# Side-chain replacements in a minibinder against ribonuclease VapC

The target is ribonuclease VapC from Verrucomicrobiota, possibly a single domain of it.

Target sequence: MILDTNALSALCAHDAAILQQLRRPETAQPWLCFVCLGEYRNGLLNSTRSEQPLATLEQLCSAWGTLHSDDVTVTHYAEIAHQLRVSGRPIPTNDIWIAALARQHAMPILSRDRHFDFVEGIRRLEW

Starting binder sequence: SRIEREARRLKKKLRELEKQYDEAKAEYHKSGDKKEKKELKKEILRLPFQIIVTKFALKRVEAQ

Co-folded model of the target and the binder:
């Protein structure tokens, strides 16, 4: 499963709900993605106390896998962006990239954002 | 092999973390000392993150 940016932020903050979700025995392998890392690091640039959150993030990146874009991702992005436009259901551009990775790898997205429910061919898991 | 050694390291670390977590919870339940309970509570809140990080690091290594 792929974490969205809010799920990643909650995990780095040791949020009890996401930790409980990830401790379930049947939980699929979590993945970071380049979109969420970029958004999270950008958010930390606005903080005067970024040393500990950056160290936590580096621990996760070192221990877990990160998904990056490729030519297949681009194809999924274009199809999803087109589908959302013609259905009148726009979502933020970064969420389209996350959805493209989820569809490419047949992975659900761990997210509380219902925008992902508009995307055909993906699943959303709440936490 | 290198992968097998890393998996053994992570399994050992995971077992140690789970034991620490179980012990901290058991001691918290037994304790009548407010200062001891406060210190144990810090561990009970910290250990789940380390357990999750280690659990999925191990699963990734085992999938290689």
């Amino acid at each position: 499963m792929i974490l969205d940016t809010n799920a990643l932020s909650a995990l780095c903050a040791h949020d009890a709900a996401i930790l409980q979700q990830l401790r379930r025995p049947e939980t699929a392998q979590p993945w970071l993605c380049f979109v969420c890392l970029g958004e999270y690091r950008n958010g930390l640039l606005n903080s005067t106390r970024s040393e500990q959150p950056l160290a936590t993030l580096e621990q996760l990146c070192s221990a877990w896998g990160t998904l990056h874009s490729d030519d297949v991702t681009v194809t999924h992005y274009a199809e999803i962006a087109h589908q959302l436009r013609v259905s009148g259901r726009p979502i933020p551009t970064n969420d389209i990239w996350i959805a493209a990775l989820a569809r490419q790898h047949a992975m659900p997205i761990l997210s509380r954002d219902r925008h992902f429910d508009f995307v055909e061919g993906i699943r959303r898991l709440e936490w | 092999s290198r992968i097998e050694r890393e998996a053994r390291r992570l399994k050992k670390k995971l077992r140690e973390l789970e034991k620490q977590y179980d012990e901290a919870k058991a001691e918290y339940h037994k304790s009548g000392d407010k200062k001891e309970k406060k210190e144990l509570k810090k561990e009970i809140l910290r250990l789940p993150f380390q357990i999750i990080v280690t659990k999925f690091a191990l699963k990734r290594v085992e999938a290689q």

Every structure and outcome here is a computed prediction, and none has been checked by experiment.

## Lys55 to Gln and Phe56 to Arg

Problem: The template, meaning the best design so far, is at first the starting binder. What happens when these neighbors in its second helix are replaced?

Solution: The pair is predicted to be tolerated, with no clear gain, so the template stays. Lys55 hydrogen-bonds to the backbone of target Leu22 and Arg24, and Gln55 loses both bonds. Arg56 takes them over while keeping much of Phe56's packing, against target Thr27, Pro30 and Trp64. Its long stem and polar tip may cover the work of both old residues.

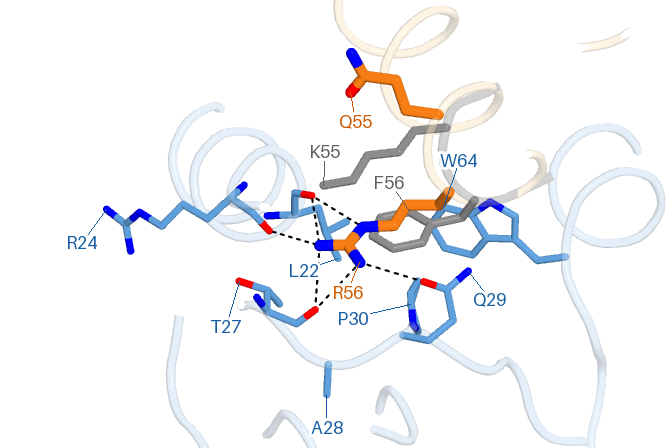
Phe56 to Arg and Lys55 to Gln near target Leu22, Arg24, Pro30 and Trp64, with old side chains gray, new ones orange and target residues blue. The close-ups each come from a single predicted structure, whose polar contacts are dashed; the text counts only contacts that most of the models share.

## Val53 to Thr and Arg60 to Gln

Problem: How does the binder fare with these replacements in helix 2?

Solution: It comes out far behind in the prediction. Val53 rests against target Gln59 and makes a backbone hydrogen bond with target Trp64, whereas Thr53 only grazes the surface. Gln60 trades Arg60's packing against Trp64 for a bond to the backbone of target Gly65. Lost nonpolar contact is a plausible cause, though either replacement could be responsible.

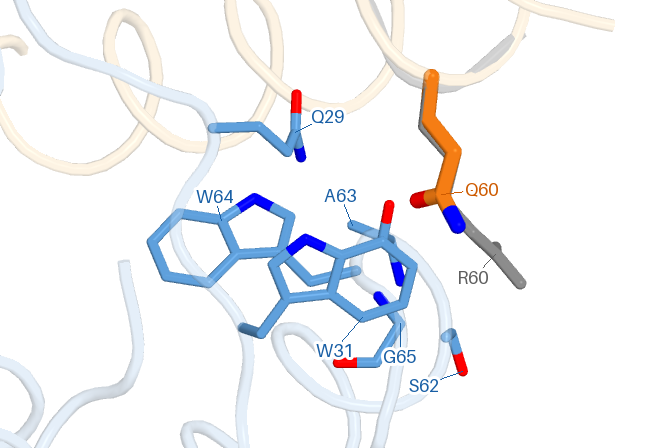
Arg60 to Gln beside target Gln29, Trp31, Trp64 and Gly65.

## Val53 to Ala and Lys59 to Glu

Problem: What follows from shortening one helix 2 side chain and reversing another's charge?

Solution: The design is predicted to bind much more weakly. Ala53 keeps the backbone bond with target Trp64 but no longer reaches target Gln59. Binder position 59 stays marginal, while Lys55 loses its bonds to the target backbone. The smaller side chain may leave a gap, or the new acid may draw Lys55 away.

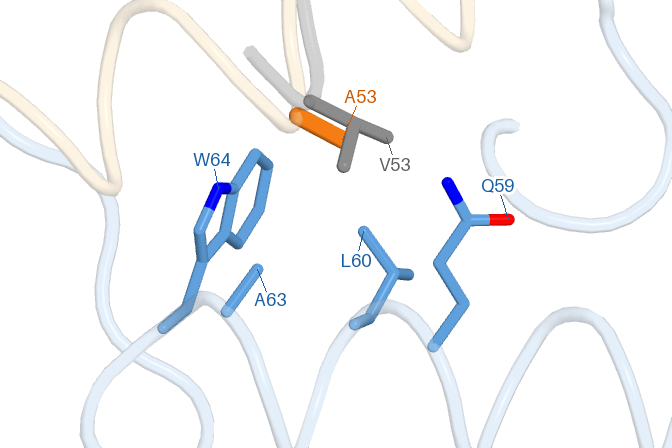
Val53 to Ala facing target Gln59, Leu60, Ala63 and Trp64.

## Tyr21 to Trp and Phe56 to Ile

Problem: What comes of enlarging a ring in helix 1 and removing one in helix 2?

Solution: The combination is computed to be unfavorable, and the binder docks differently. Tyr21 lies against target Arg23, but Trp21 finds no lasting partner. Ile56 leaves Phe56's site around target Pro30 and Trp64 and lands by target His14, Leu19 and Thr56. A short, branched residue may anchor the original site poorly, although Trp21 could also drive the move.

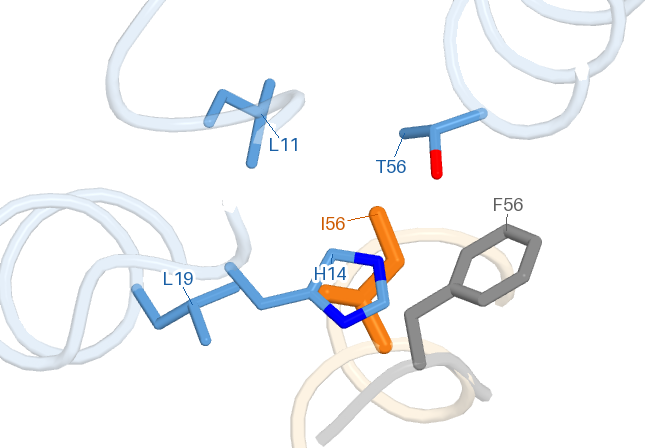
Phe56 to Ile near target Leu11, His14, Leu19 and Thr56, with the old binder laid onto the new pose.

## Lys59 to Gln

Problem: Does a neutral amide at this helix 2 position make a difference?

Solution: The design comes out level in the prediction and is not kept. Lys59 only brushes target Pro25, Thr27 and Gln29, while the new glutamine touches Gln29 and hydrogen-bonds to it. A bond at the rim may do little more than replace bonds to water.

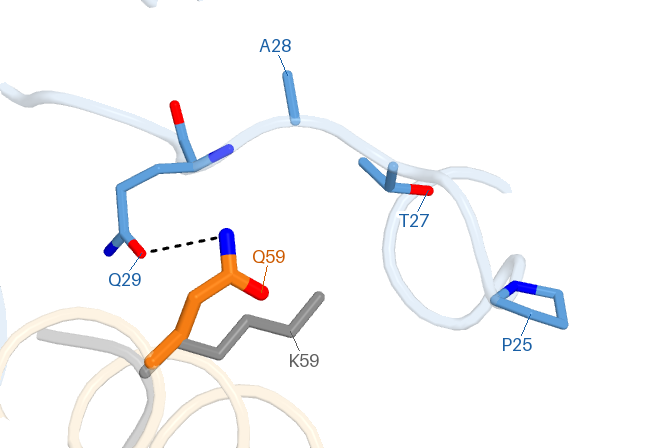
Lys59 to Gln beside target Pro25, Thr27, Ala28 and Gln29.

## Tyr21 to Glu and Ala57 to His

Problem: What do an acid in helix 1 and a histidine in helix 2 bring?

Solution: Together they are predicted to be advantageous, and this design becomes the template. Glu21 replaces Tyr21's packing against target Arg23 with a salt bridge, which binder Glu18 gives up, and binder Ile51 now also meets Arg23. His57 contacts target Ala63, as Ala57 does. A better-placed negative charge could explain the gain, but the histidine may share the credit.

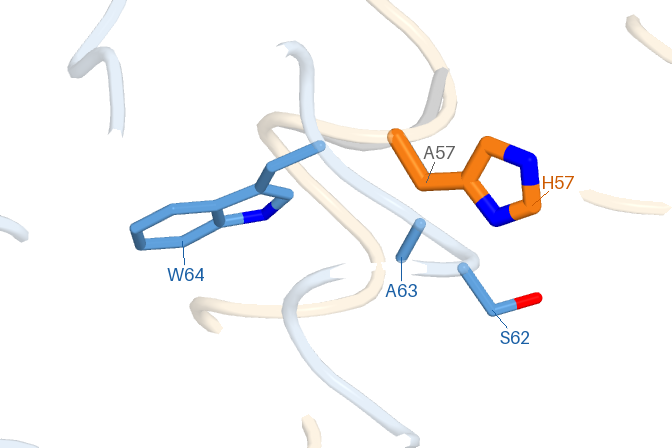
Ala57 to His next to target Ser62, Ala63 and Trp64.

## Glu21 to Arg and Leu45 to Phe

Problem: How does the template respond to a charge reversal in helix 1 and a ring in helix 2?

Solution: The pair is predicted to be severely damaging, and no reliable docking arrangement emerges. In the template, Glu21 pairs with target Arg23 and Leu45 skims target His14. The new contacts cannot be read, but repulsion between Arg21 and Arg23 is a reasonable suspect.

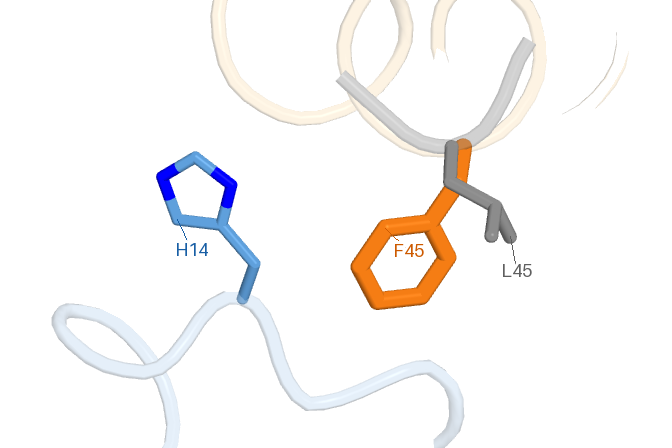
Leu45 to Phe near target His14, with the variant laid onto the earlier design's pose.

## Lys59 to Gln, with Glu21 and His57 present

Problem: Does this replacement behave differently in the current template?

Solution: It is again predicted to be tolerated, without benefit, and the template is unchanged. The glutamine once more turns a glancing contact with target Gln29 into packing and a hydrogen bond. An added bond need not improve the interface as a whole.

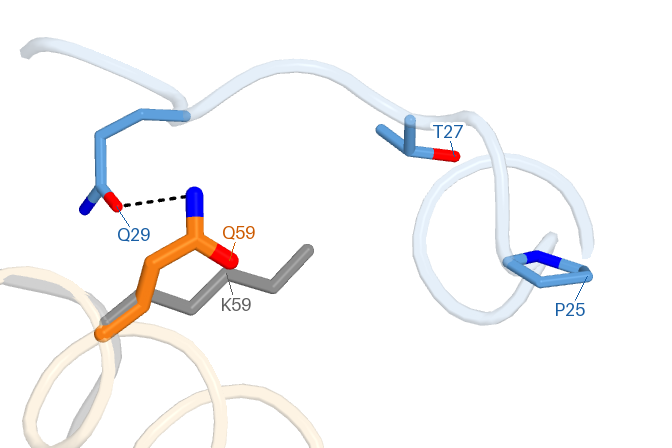
Lys59 to Gln alongside target Pro25, Thr27 and Gln29.

## Tyr28 to Arg and Ile52 to Val

Problem: What is the effect of adding a charge to helix 1 and trimming a side chain in helix 2?

Solution: The design comes out ahead in the prediction, and both replacements enter the template. Neither Tyr28 nor Arg28 engages the target consistently. Val52 meets the same residues as Ile52, namely target Leu19, Leu22, Arg23 and Trp64. The contacts do not explain the gain or show which replacement supplies it.

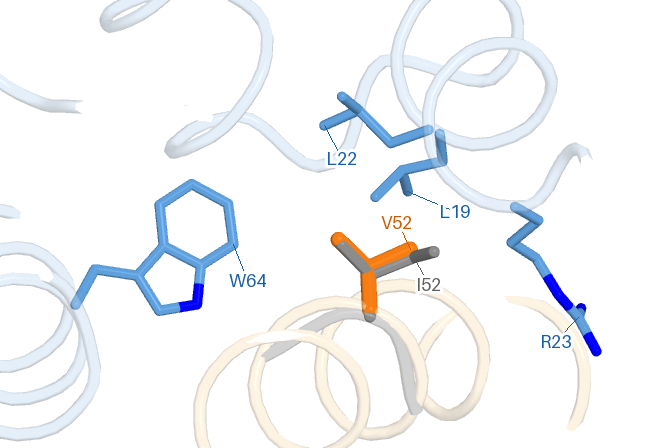
Ile52 to Val among target Leu19, Leu22, Arg23 and Trp64.

## Val53 to Leu

Problem: What does a longer hydrophobic side chain do here in helix 2?

Solution: Predicted binding is about the same, so valine stays. In this template, Val53's only firm contact is the backbone bond with target Trp64. Leu53 keeps it and adds packing against target Gln59, Leu60, Ala63 and Trp64. The site evidently has room for leucine without rewarding the extra bulk.

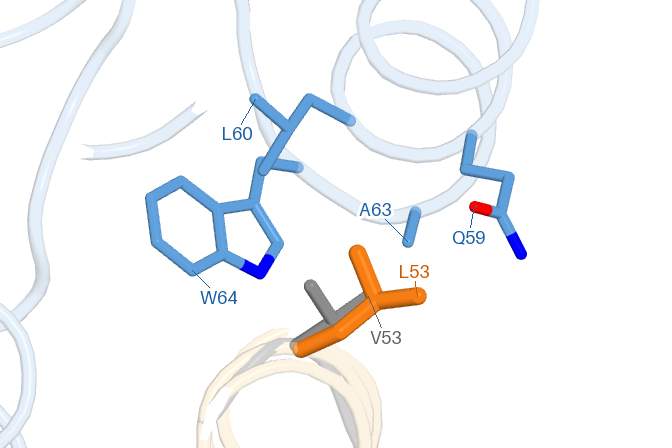
Val53 to Leu facing target Gln59, Leu60, Ala63 and Trp64.

## Lys59 to Pro

Problem: How does proline fare near the end of helix 2?

Solution: It is predicted to be tolerated, though it is not adopted. Lys59's faint contacts with target Pro25, Thr27 and Gln29 disappear. Proline usually disturbs a helix, but this late in the chain a distortion may spare the main interface.

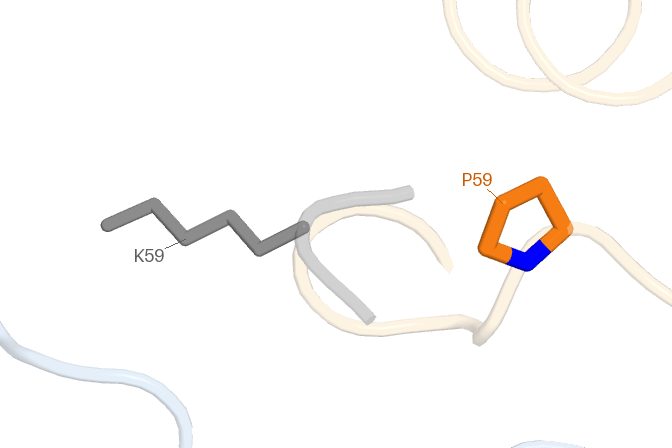
Lys59 to Pro, with the old binder laid onto the new pose and no target residue near enough to draw.

## Phe56 to Val and Arg60 to His

Problem: What results from replacing these residues one turn apart in helix 2?

Solution: The outcome is computed to be highly unfavorable. Val56 keeps contact with target Pro30 and Trp64 but loses Phe56's reach to Leu22, Thr27 and Gln29. Binder Lys55 also loses its bonds to the target backbone. His60 spreads further than Arg60, reaching target Gln29 and Trp31, yet the design still suffers. The underfilled site at 56 is a likely cause, although it is not tested alone.

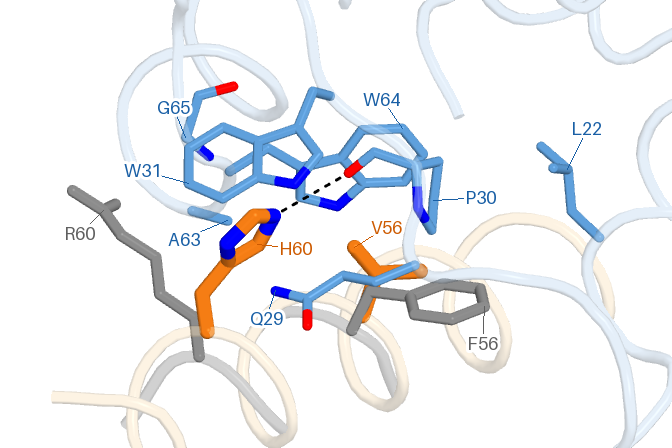
Phe56 to Val and Arg60 to His near target Leu22, Gln29, Pro30, Trp31 and Trp64.

## Arg46 to Lys and Val52 to Pro

Problem: What do a different basic residue and a proline do in the middle of helix 2?

Solution: The design is predicted to bind more weakly. Lys46 gives up only a faint contact with target His14. Pro52 keeps Val52's contacts with target Leu22 and Arg23 but loses Leu19 and Trp64, and binder Lys55 lets go of the Leu22 backbone. Proline cannot donate a backbone hydrogen bond, so it may distort the helix at the center of the interface.

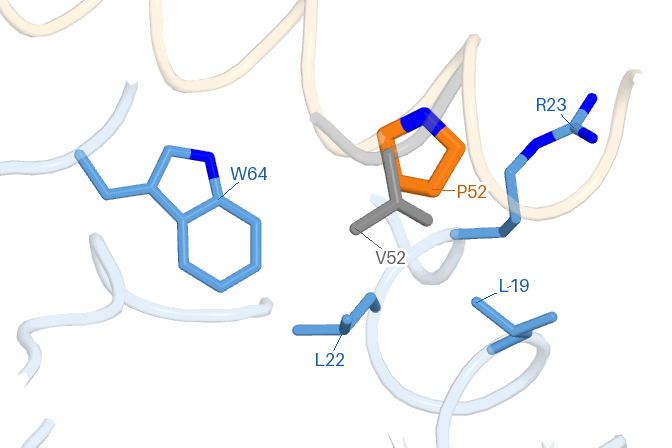
Val52 to Pro among target Leu19, Leu22, Arg23 and Trp64.

## Leu45 to Lys and Lys59 to Pro

Problem: What happens when both ends of helix 2's binding face change?

Solution: The prediction puts this design level with the template, which is retained. Lys45 skims target His14 just as Leu45 does, and Pro59 only brushes target Gln29. Both positions seem too peripheral for these replacements to matter much.

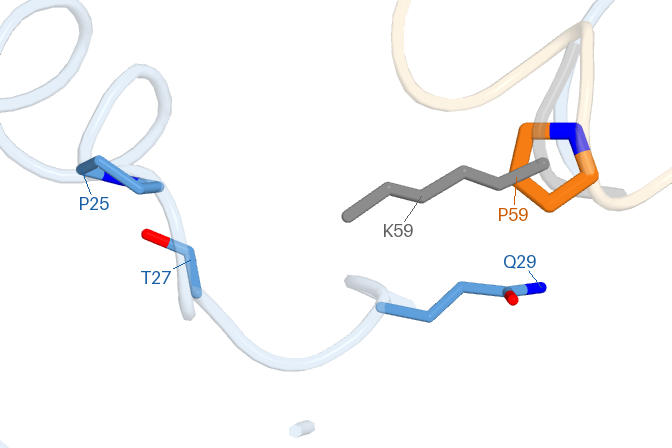
Lys59 to Pro near target Pro25, Thr27 and Gln29.

## Leu45 to Phe and Phe49 to Tyr

Problem: How do these aromatic replacements in helix 2 compare with the template?

Solution: They are predicted to be tolerated but bring no advantage, and neither is kept. Phe45 settles against target His14, which Leu45 only grazes. Tyr49 retains Phe49's contacts with target Leu11, His14 and Leu19 but loses Thr56 and Leu60, so gain and loss may cancel. The tolerance of Phe45 also points to Arg21 as the problem in their earlier pairing.

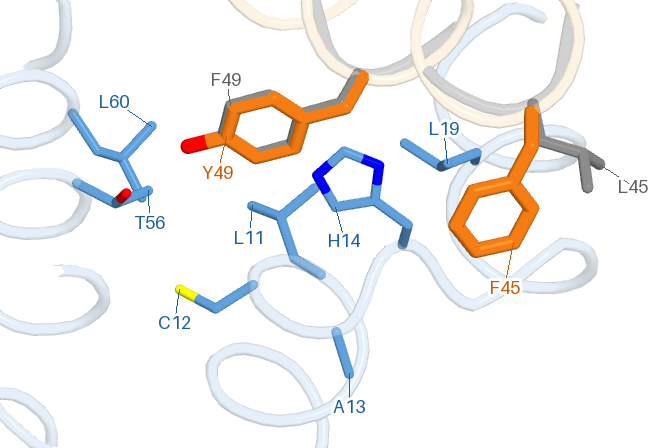
Phe49 to Tyr and Leu45 to Phe near target Leu11, His14, Leu19, Thr56 and Leu60.

## Pro48 to Ser

Problem: What does exchanging this helix 2 proline for a small polar residue do?

Solution: The design is predicted to bind more tightly and becomes the template. Pro48 rests against target Leu19, whereas Ser48 hydrogen-bonds to target Arg23. Binder Leu45 and Arg46 also settle against target Ala16 and His14, respectively. The gain belongs to this one replacement and may reflect the new bond, a more relaxed helix, or both.

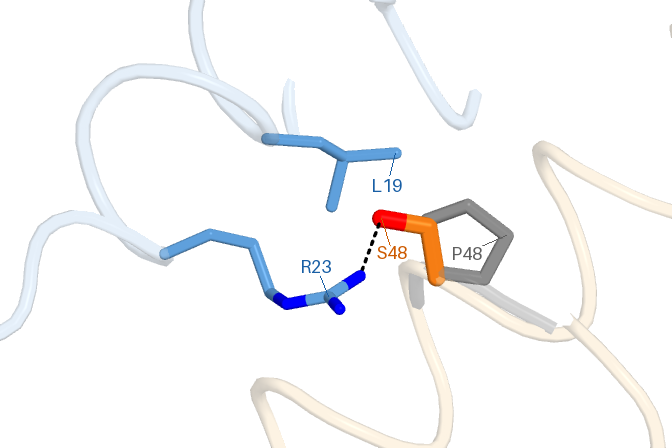
Pro48 to Ser beside target Leu19 and Arg23.

## Ser48 to Arg and Lys55 to Pro

Problem: How do an arginine and a proline fare at these helix 2 positions?

Solution: This design comes out behind in the prediction. Arg48 replaces serine's hydrogen bond with a positive charge beside the positive target Arg23. Pro55 loses lysine's bonds to the backbone of target Leu22 and Arg24, and binder Phe56 slips off Leu22. Repulsion and a disturbed helix could each contribute.

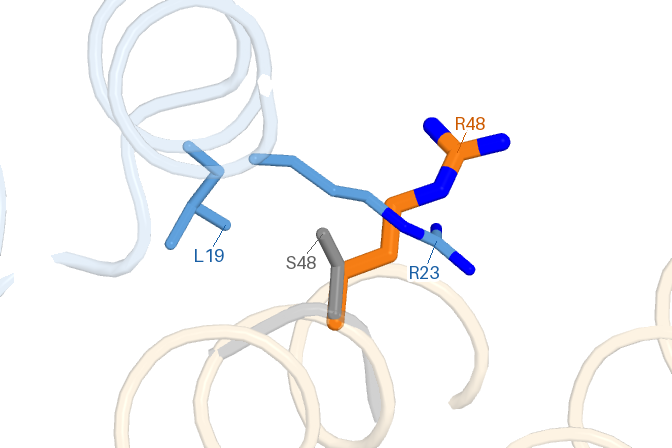
Ser48 to Arg beside target Leu19 and Arg23.

## Phe56 to Ile and Arg60 to Met

Problem: What do two aliphatic side chains do in this part of helix 2?

Solution: They are predicted to be damaging, so the template stands. Of Phe56's partners, Ile56 keeps only target Pro30 and Trp64. Met60 extends Arg60's contact with Trp64 to target Gln29, Trp31 and Gly65. Binder Lys55 loses its backbone partners and, like binder Lys25, ends up near the positive target Arg23. As with valine, a short branched residue at 56 seems to leave the site underfilled.

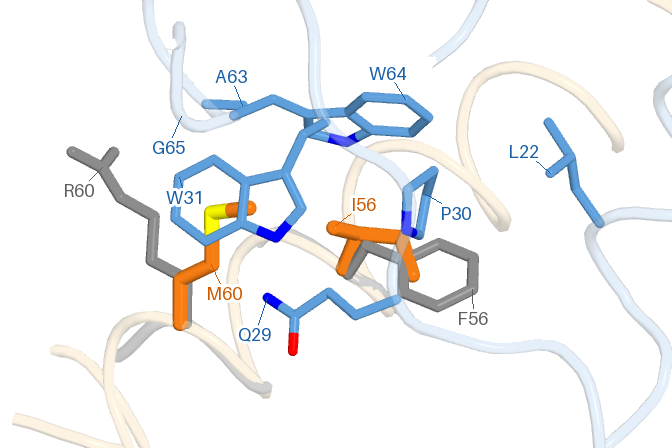
Phe56 to Ile and Arg60 to Met near target Leu22, Gln29, Pro30, Trp31 and Trp64.

## The final template

The best design carries Tyr21 to Glu, Tyr28 to Arg, Pro48 to Ser, Ile52 to Val and Ala57 to His. It comes out far ahead of the starting binder in the prediction, and its interface is modelled with confidence.

Final binder sequence: SRIEREARRLKKKLRELEKQEDEAKAERHKSGDKKEKKELKKEILRLSFQIVVTKFHLKRVEAQ

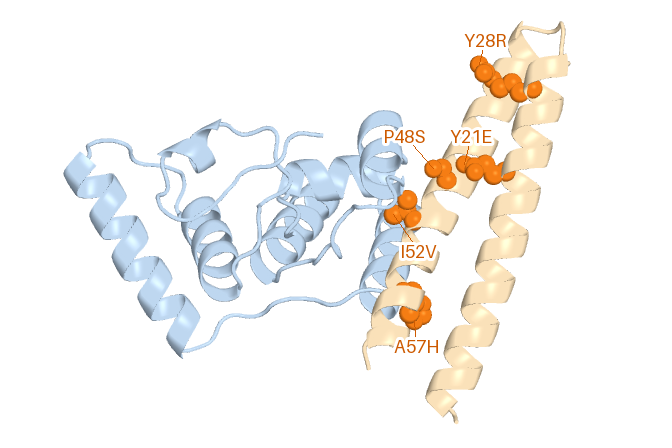
The whole final complex, with the target pale blue, the binder pale orange and side chains that differ from the start as orange spheres.

## What this target wants from a binder

The predictions favor a largely hydrophobic face on helix 2. Binder Phe49 covers target Leu11, His14, Leu19, Thr56 and Leu60, and tyrosine is tolerated there alongside Phe45. Val52 sits between target Leu19, Leu22 and Trp64, and position 53 accepts valine or leucine. Position 56 appears to need a long reach, from phenylalanine or, alongside Gln55, arginine.

Around that face, the predictions favor acidic or hydrogen-bonding partners for target Arg23, here Glu21 and Ser48. They also favor a donor for the backbone of target Leu22 and Arg24, here Lys55. Arg60 against target Trp64 is worth keeping, since every design replacing it falls behind, while positions 45 and 59 are comparatively permissive.

The predictions disfavor arginine at binder positions 21 and 48, alanine or threonine at 53, valine or isoleucine at 56, and proline at 52 or 55. Each of these appears only in a paired replacement, so its individual cost remains an inference.